# Fitting a minibinder to the strands of a DUF2118 protein

The surface this binder covers is mostly beta strand, with aromatic and aliphatic side chains lying between charged ones and loops around the rim. It belongs to a DUF2118 domain-containing protein from Thermoprotei. Every structure and binding outcome here is a computational prediction, with nothing measured.

The target: MAQNMSSEYPFILIEEECERKNVDEHCFCLNLSQGYVSRGCEYCERCFVEHPYEKAYEKTYDLEHEIVIKDHMIFPSRSLEGFLVNKGVKIKYLILEGLGIDVIITEGSFVKKQDKIAYIYTGKREIRTIRSLLEGFVLYITELYGEFPYKTLIIFLEDINSLRKIMIK

The starting 83-residue minibinder: MSLKLDKYKVTLIDKEGNTKTFKATVEIRRPRPFEVRKYPIVTVVVTDEKGKEYVQIFDLRKVNLKEVVQINEKEKTITIKLN

Modelled complex:
């Protein structure tokens, strides 16, 4: 089932070759000089395609080397504002684990050291408040599919100058 | 994503049946609507007048929320059965 940008947030666009099949419905064309994307890739030089959000990290981040491996855009909310992140940008990550995880932060927000990130049920009637050890932009949050105990991946950018604001037209 | 109940009379009931009643602000947090975040939880954060927090996470696959969190908006009371 194809995901519709207008009904679900956050969503992610990942750069792909413009000649790929089935691109019309999910393909967006980047106009970098003017800072926007628009639906449709006819006569487009840089094409971005929506991917299932929960699996996108596999194509976009190398957690071992803490680096972005594919140009992509994250749209955190219905504001029509998103963020382009280029290959090669350094990231930090956190994997939360528990019998229940309530993530307090959201994509597109900024965290300071000691800000609350999540509440985690660890078992034995224990709930732990997780606080940030870094200051940075919250780029991407997903639950790691099919895992137990439950795990949540959070990607941060410490250098906000690595982000380019992109609007949807 | 959350409901805030300010200056409510909160009763916490532990597993042993002991109760504690005090005035507090209660935040009831629901996960944002996101298809792939599949474990349906509700987090209840109770902050007393001194700023002390009591946090409870409920797994809605295991509990009925209406049975463990009971709100009376007219009386400004809430009862929470802790895990």

At the start, the binder's third and fourth strands lie across target D102, Y119, Y121 and I127, and a long binder loop reaches toward target P10 and Y150. Binder R29, R32 and E53 form salt bridges with target D102, E107 and K116, respectively. Each variant is built on, and compared with, the current lead, the best design so far. Mutations are always in the binder.

## The central strands and neighboring loops

Binding-wise, the I41→V variant is predicted to be impaired. I41, on the third strand, rests against target D102. Valine is just one carbon smaller, yet the variant cannot be placed reliably on the target, so the cause is unclear.

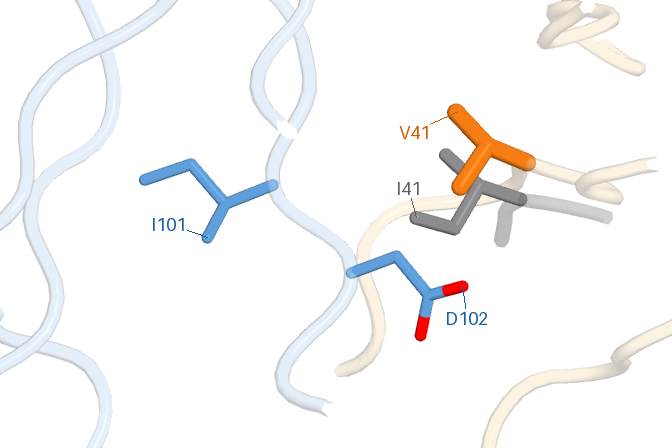
I41→V beside target I101 and D102, with the old side chain gray, the new one orange and target residues blue. The close-ups each come from a single predicted structure, whose polar contacts are dashed; the text follows the consensus of the predictions, so the two can differ.

When E16→Q, R32→I and F34→G are introduced, predicted binding declines. R32 gives up target P10 and its salt bridge to target E107, which isoleucine cannot make. The other two loop positions lose faint contacts: E16 with target R125, and F34 with target P10, Y53 and T142. Any of these losses could contribute.

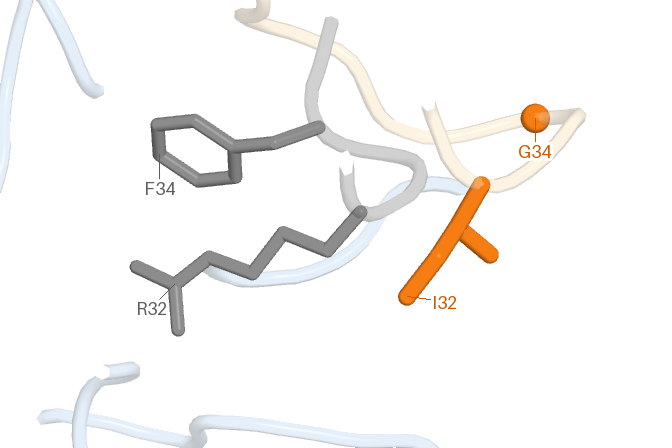
F34→G and R32→I, with the old binder laid onto the new pose and no target residue close enough to draw.

Two strand mutations come next, V45→R and E53→D, and the computed outcome is a steep decline. V45 sat against target Y119 while E53 paired with target K116. No dependable pose emerges. Arginine may crowd the tyrosine, or the shorter aspartate may fall short of the lysine.

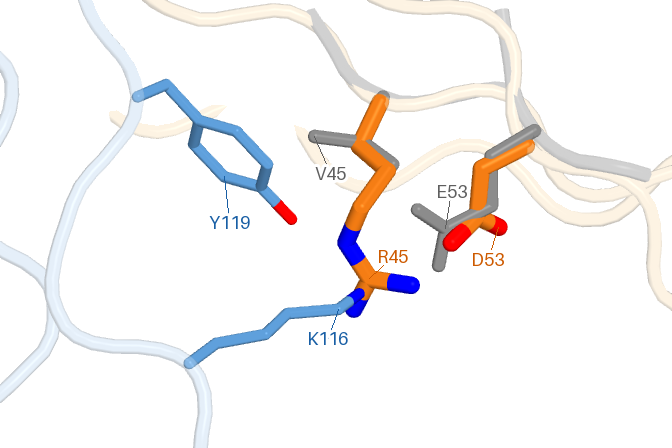
V45→R and E53→D near target K116 and Y119, with the variant laid onto the earlier design's pose.

## The long loop and its flanking strands

The E35→P variant has improved predicted binding and becomes the current lead. The loop glutamate sat near target E8, negative against negative, whereas proline settles against target T142. Relieving that repulsion and stiffening the loop plausibly both help, even though binder K15 now approaches the like-charged target R125.

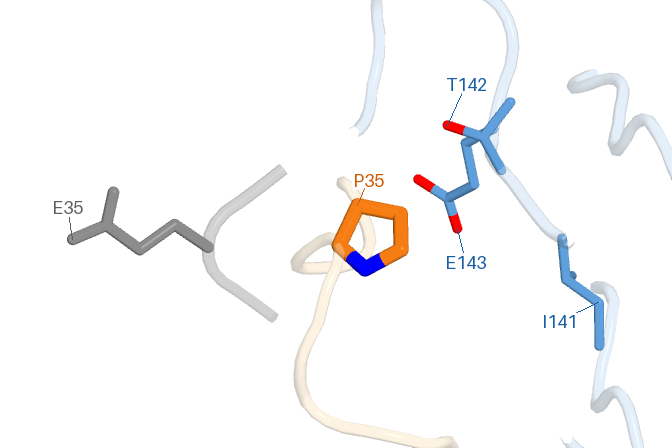
E35→P near target I141, T142 and E143, with the old binder laid onto the new pose.

With P35→W and E53→T, modelled binding weakens. Tryptophan trades target T142 for E8 and Y9, and binder R32 and K38 gain hydrogen bonds to target I141 and E143. Threonine, however, drops the salt bridge to target K116. That loss, or the loss of proline's rigidity, may outweigh the gains.

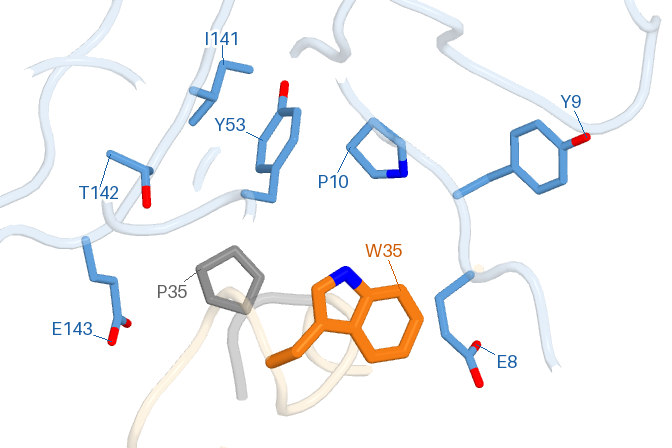
P35→W among target E8, Y9, P10, Y53 and T142.

The binder takes P31→M and Q56→M, and the expected result is weaker binding. Loop position 31 goes from grazing target D102 to grazing target I101 and E143, while strand position 56 still just brushes target I127. Binder R32 leaves target P10, perhaps because the neighboring proline helped shape the loop.

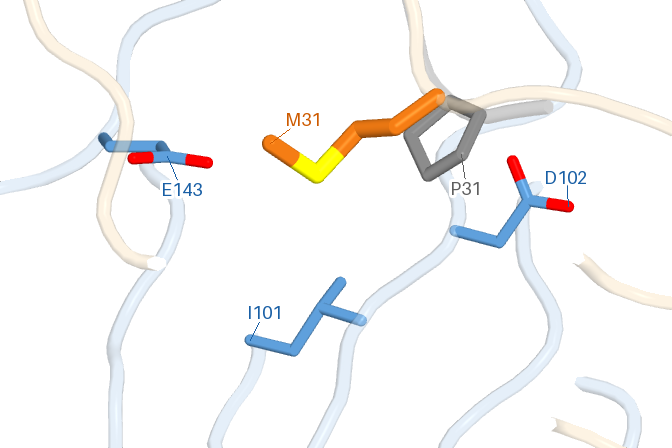
P31→M near target I101, D102 and E143.

For Y39→K, predicted binding is about unchanged, and the lead keeps its tyrosine. Y39 touches target G100 and Y150, and lysine retains only Y150. Its long aliphatic stem may substitute for the ring, suggesting that this loop position need not be aromatic.

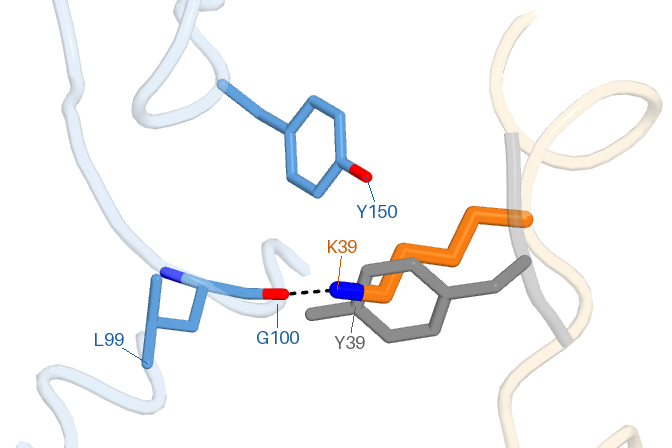
Y39→K beside target L99, G100 and Y150.

When R29→K and K38→L go in, computed binding falls sharply. On the second strand, lysine preserves the salt bridge to target D102 but loses arginine's hydrogen bond to the target V103 backbone and its contact with target I104. Leucine 38 exchanges a light touch on target Y150 for packing against E143 and Y145. Arginine's broad, multi-donor tip may be what is missed, though the pair cannot be separated.

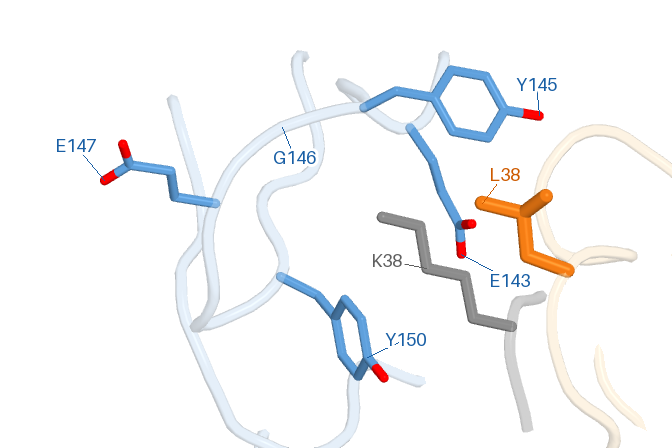
K38→L near target E143, Y145 and Y150.

Next are R37→H and E53→F, which bring a large decline in predicted binding. R37 had no persistent partner, while E53 paired with target K116, whose charge phenylalanine cannot complement. That makes E53→F the likelier cause, but the modelled placement is too uncertain to tell.

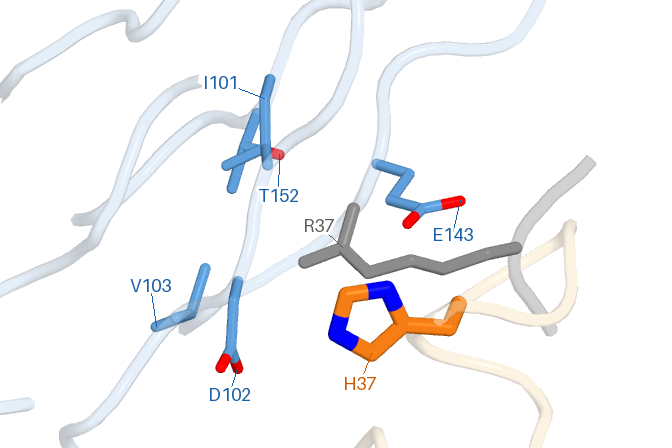
R37→H near target I101, D102, V103 and E143.

The variant with P31→V and Y39→F is expected to bind less well. Valine makes fuller contact with target D102 than proline did, and phenylalanine keeps target Y150 but not G100. Binder R32 loses both target P10 and its bridge to E107. Both replacements of P31 have now coincided with lost R32 contacts, hinting that the proline positions its neighbor.

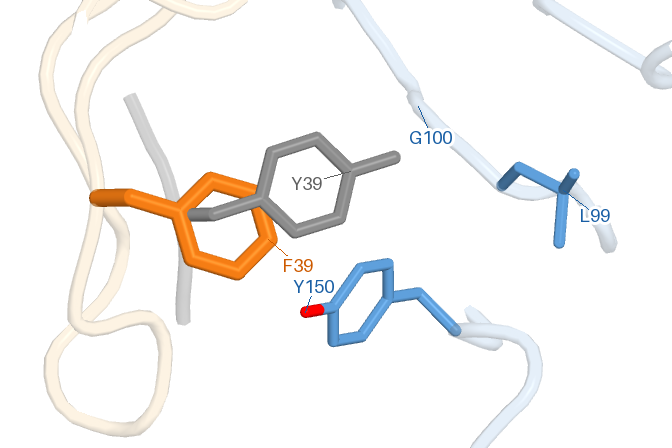
Y39→F beside target L99, G100 and Y150.

When Y39→P and I57→M are introduced, predicted binding improves, and both are carried forward. Proline keeps target G100 and Y150 with a much smaller ring. On the fourth strand, flexible methionine retains target Y119, Y121 and I127 and adds I120. A stiffer loop or a better-filled hydrophobic patch could explain the gain, which comes despite binder R32 leaving target P10.

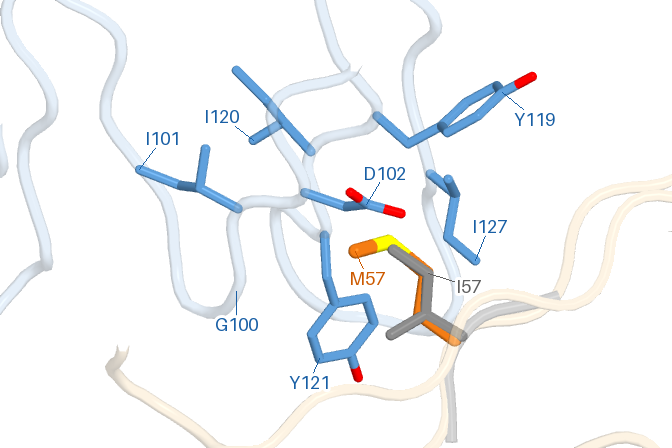
I57→M among target Y119, I120, Y121 and I127.

## The rim around target E107, R125 and E143

A single mutation, R32→L, gives a decline in modelled binding. Leucine cannot pair with target E107 and finds no lasting contact. The binder shifts, with F34 leaving target P10 and Y53, and I41 leaving target G100. The arginine therefore seems to anchor more than its own site.

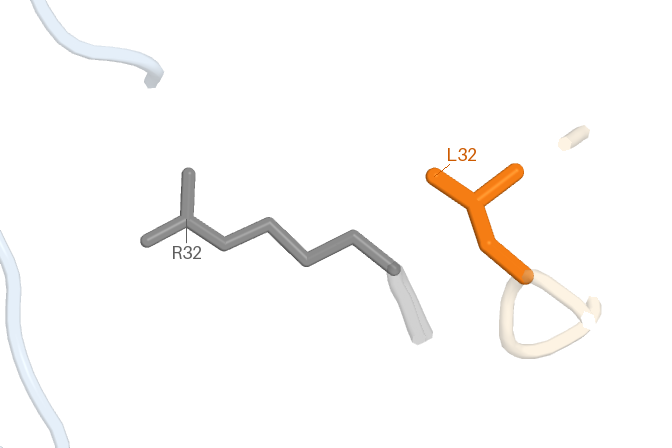
R32→L, with the old binder laid onto the new pose and no target residue close enough to draw.

Predicted binding is improved with V36→K and L82→E, making this variant the current lead. Position 36 gives up packing against target T142 and only skims E143. Near the binder's C terminus, glutamate replaces an unengaged leucine and forms a salt bridge with target R125. Binder R37 also gains target V103, and R61 hydrogen-bonds to target Y150. The new charge pair is an appealing explanation, but it is not tested alone.

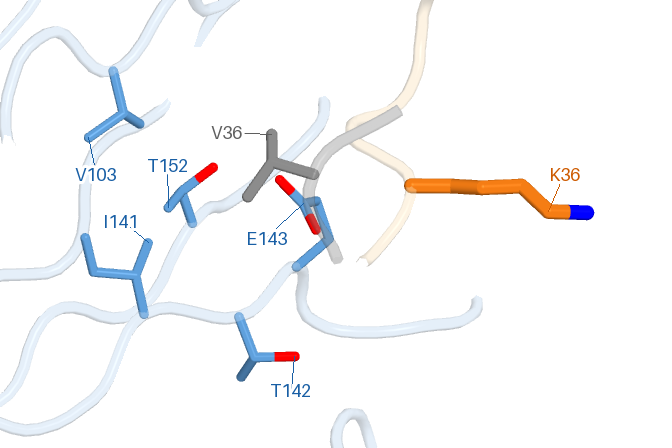
V36→K near target I141, T142 and E143.

With L3→E, R37→V and K38→S, computed binding strengthens, and all three join the lead. Position 3 stays clear of the target. Valine surrenders arginine's salt bridge to target E143 and hydrogen bond to the target V103 backbone, only brushing I101 and E143, and binder M57 loses target I101. But where K38 merely grazed target E143 and Y150, serine hydrogen-bonds to E143 through both backbone and side chain and nestles against Y150. A small polar residue may let the loop sit closer.

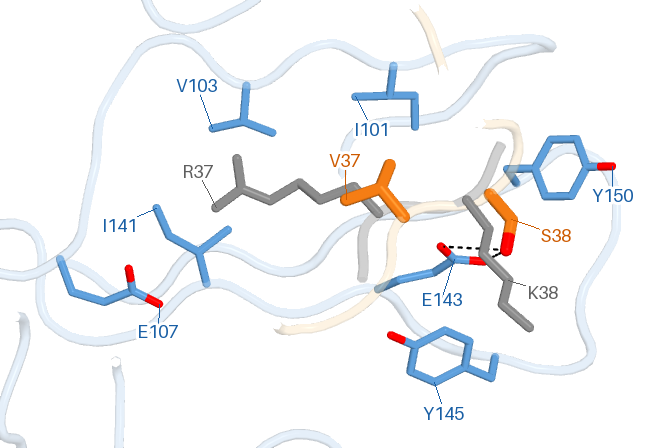
R37→V and K38→S near target I101, V103, E143, Y145 and Y150.

## The loop beside target P10 and Y53

The mutations K15→R, F34→L and P35→V together lower predicted binding. Arginine keeps lysine's contact with target R125 but brings like charges close. Leucine holds target Y53 and swaps E8 for P10, while valine abandons proline's contacts with target P10 and Y53 and just reaches E143. Binder K36 and V37 gain backbone hydrogen bonds to target E143, but R32's bond to the target I141 backbone becomes simple packing. Repulsion and a looser loop could both play a part.

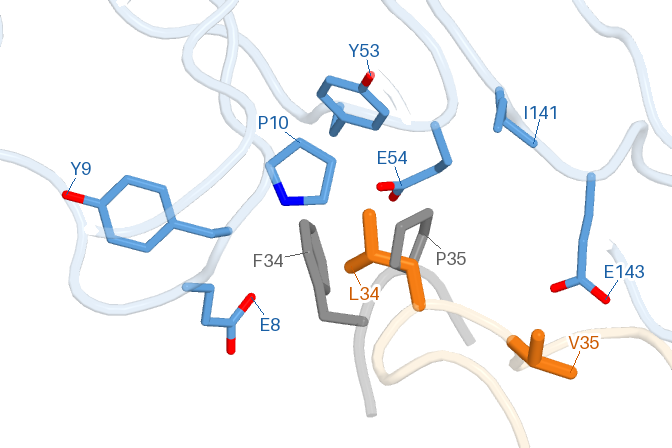
F34→L and P35→V near target E8, P10, Y53 and E143.

The variant carrying R32→Y, F34→Y and T43→D is predicted to be severely impaired. In the lead, R32 engages target E107 and I141, F34 lies against target E8 and Y53, and T43 hydrogen-bonds to target D102 beside Y119. The variant has no trustworthy pose. Chemically, it removes a salt bridge and would put an acid next to target D102, either of which might hurt.

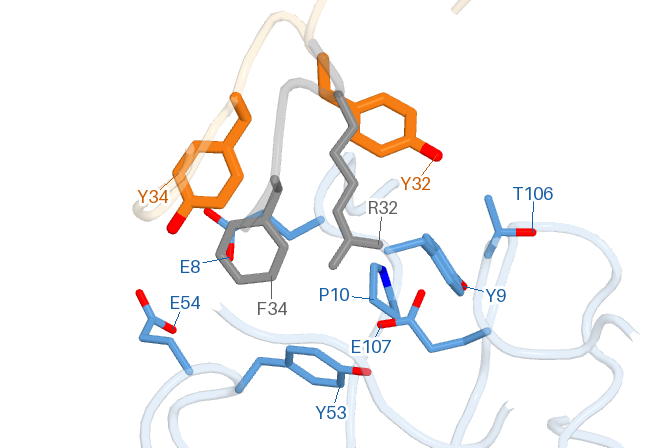
F34→Y and R32→Y near target E8, P10, Y53 and E107, with the variant laid onto the earlier design's pose.

When M1→A and R32→L are introduced, modelled binding drops. Position 1 has no stable contact before or after. Leucine forfeits the bonds to target E107 and I141, binder F34 leaves target Y53, and P35 leaves both P10 and Y53. Binder V37 gains target E143 and Y145, apparently too little to compensate. The pattern echoes R32→L alone.

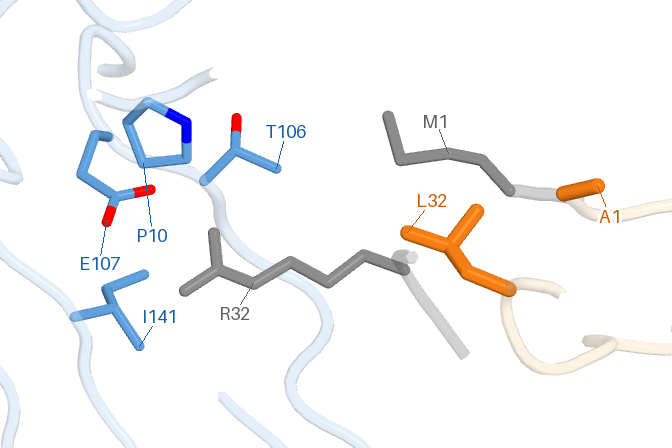
R32→L and M1→A, with target P10, T106, E107 and I141 drawn.

The binder receives R32→L and E53→V, and the predicted outcome is a large decline. The salt bridges to target E107 and K116 both vanish, along with the hydrogen bond to target I141. The pose moves, and binder F34 and P35 suffer the same losses as in the previous variant. The steeper fall suggests that E53 contributes in its own right.

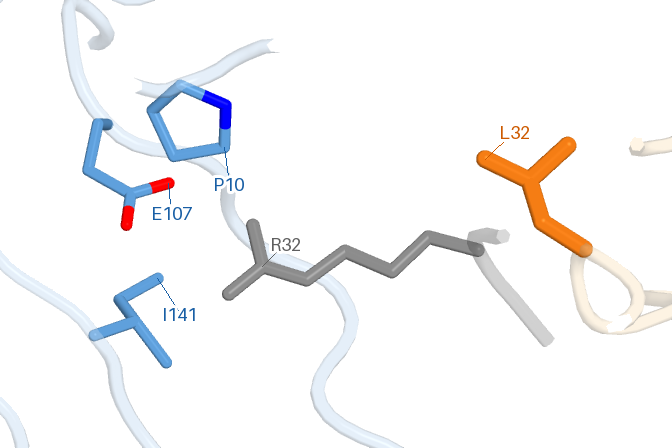
R32→L near target P10, E107 and I141.

## What this target wants

The best design overall carries L3→E, E35→P, V36→K, R37→V, K38→S, Y39→P, I57→M and L82→E. It is predicted to bind far better than the start, with a confidently modelled interface.

Its sequence: MSEKLDKYKVTLIDKEGNTKTFKATVEIRRPRPFPKVSPPIVTVVVTDEKGKEYVQMFDLRKVNLKEVVQINEKEKTITIKEN

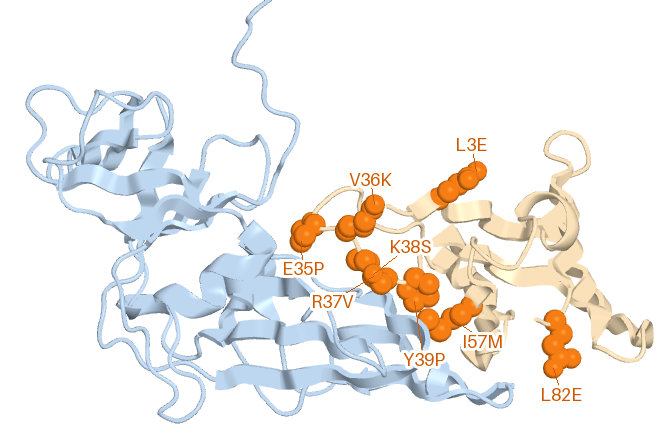
The final complex, with the target pale blue, the binder pale orange and side chains that differ from the start as orange spheres.

The predictions favor a hydrophobic center, with binder V45, V55 and M57 covering target Y119 and its neighbors, alongside I41 at target G100 and the hydroxyl of T43 at target D102. Around it they favor complementary charges: binder R29 for target D102, R32 for E107, E53 for K116 and E82 for R125. Both arginines also hydrogen-bond to the target backbone.

In the long loop, the models prefer prolines at 31, 35 and 39, with F34 against target Y53 and a small hydrogen-bonding residue at 38 facing target E143. Many of these preferences come from combined mutations; the gain from E35→P and the costs of I41→V and R32→L are seen in isolation.

The predictions argue against shortening I41, replacing R32 or E53, and placing like charges near target E8, D102 or R125. New contacts elsewhere do not appear to make up for a lost anchor.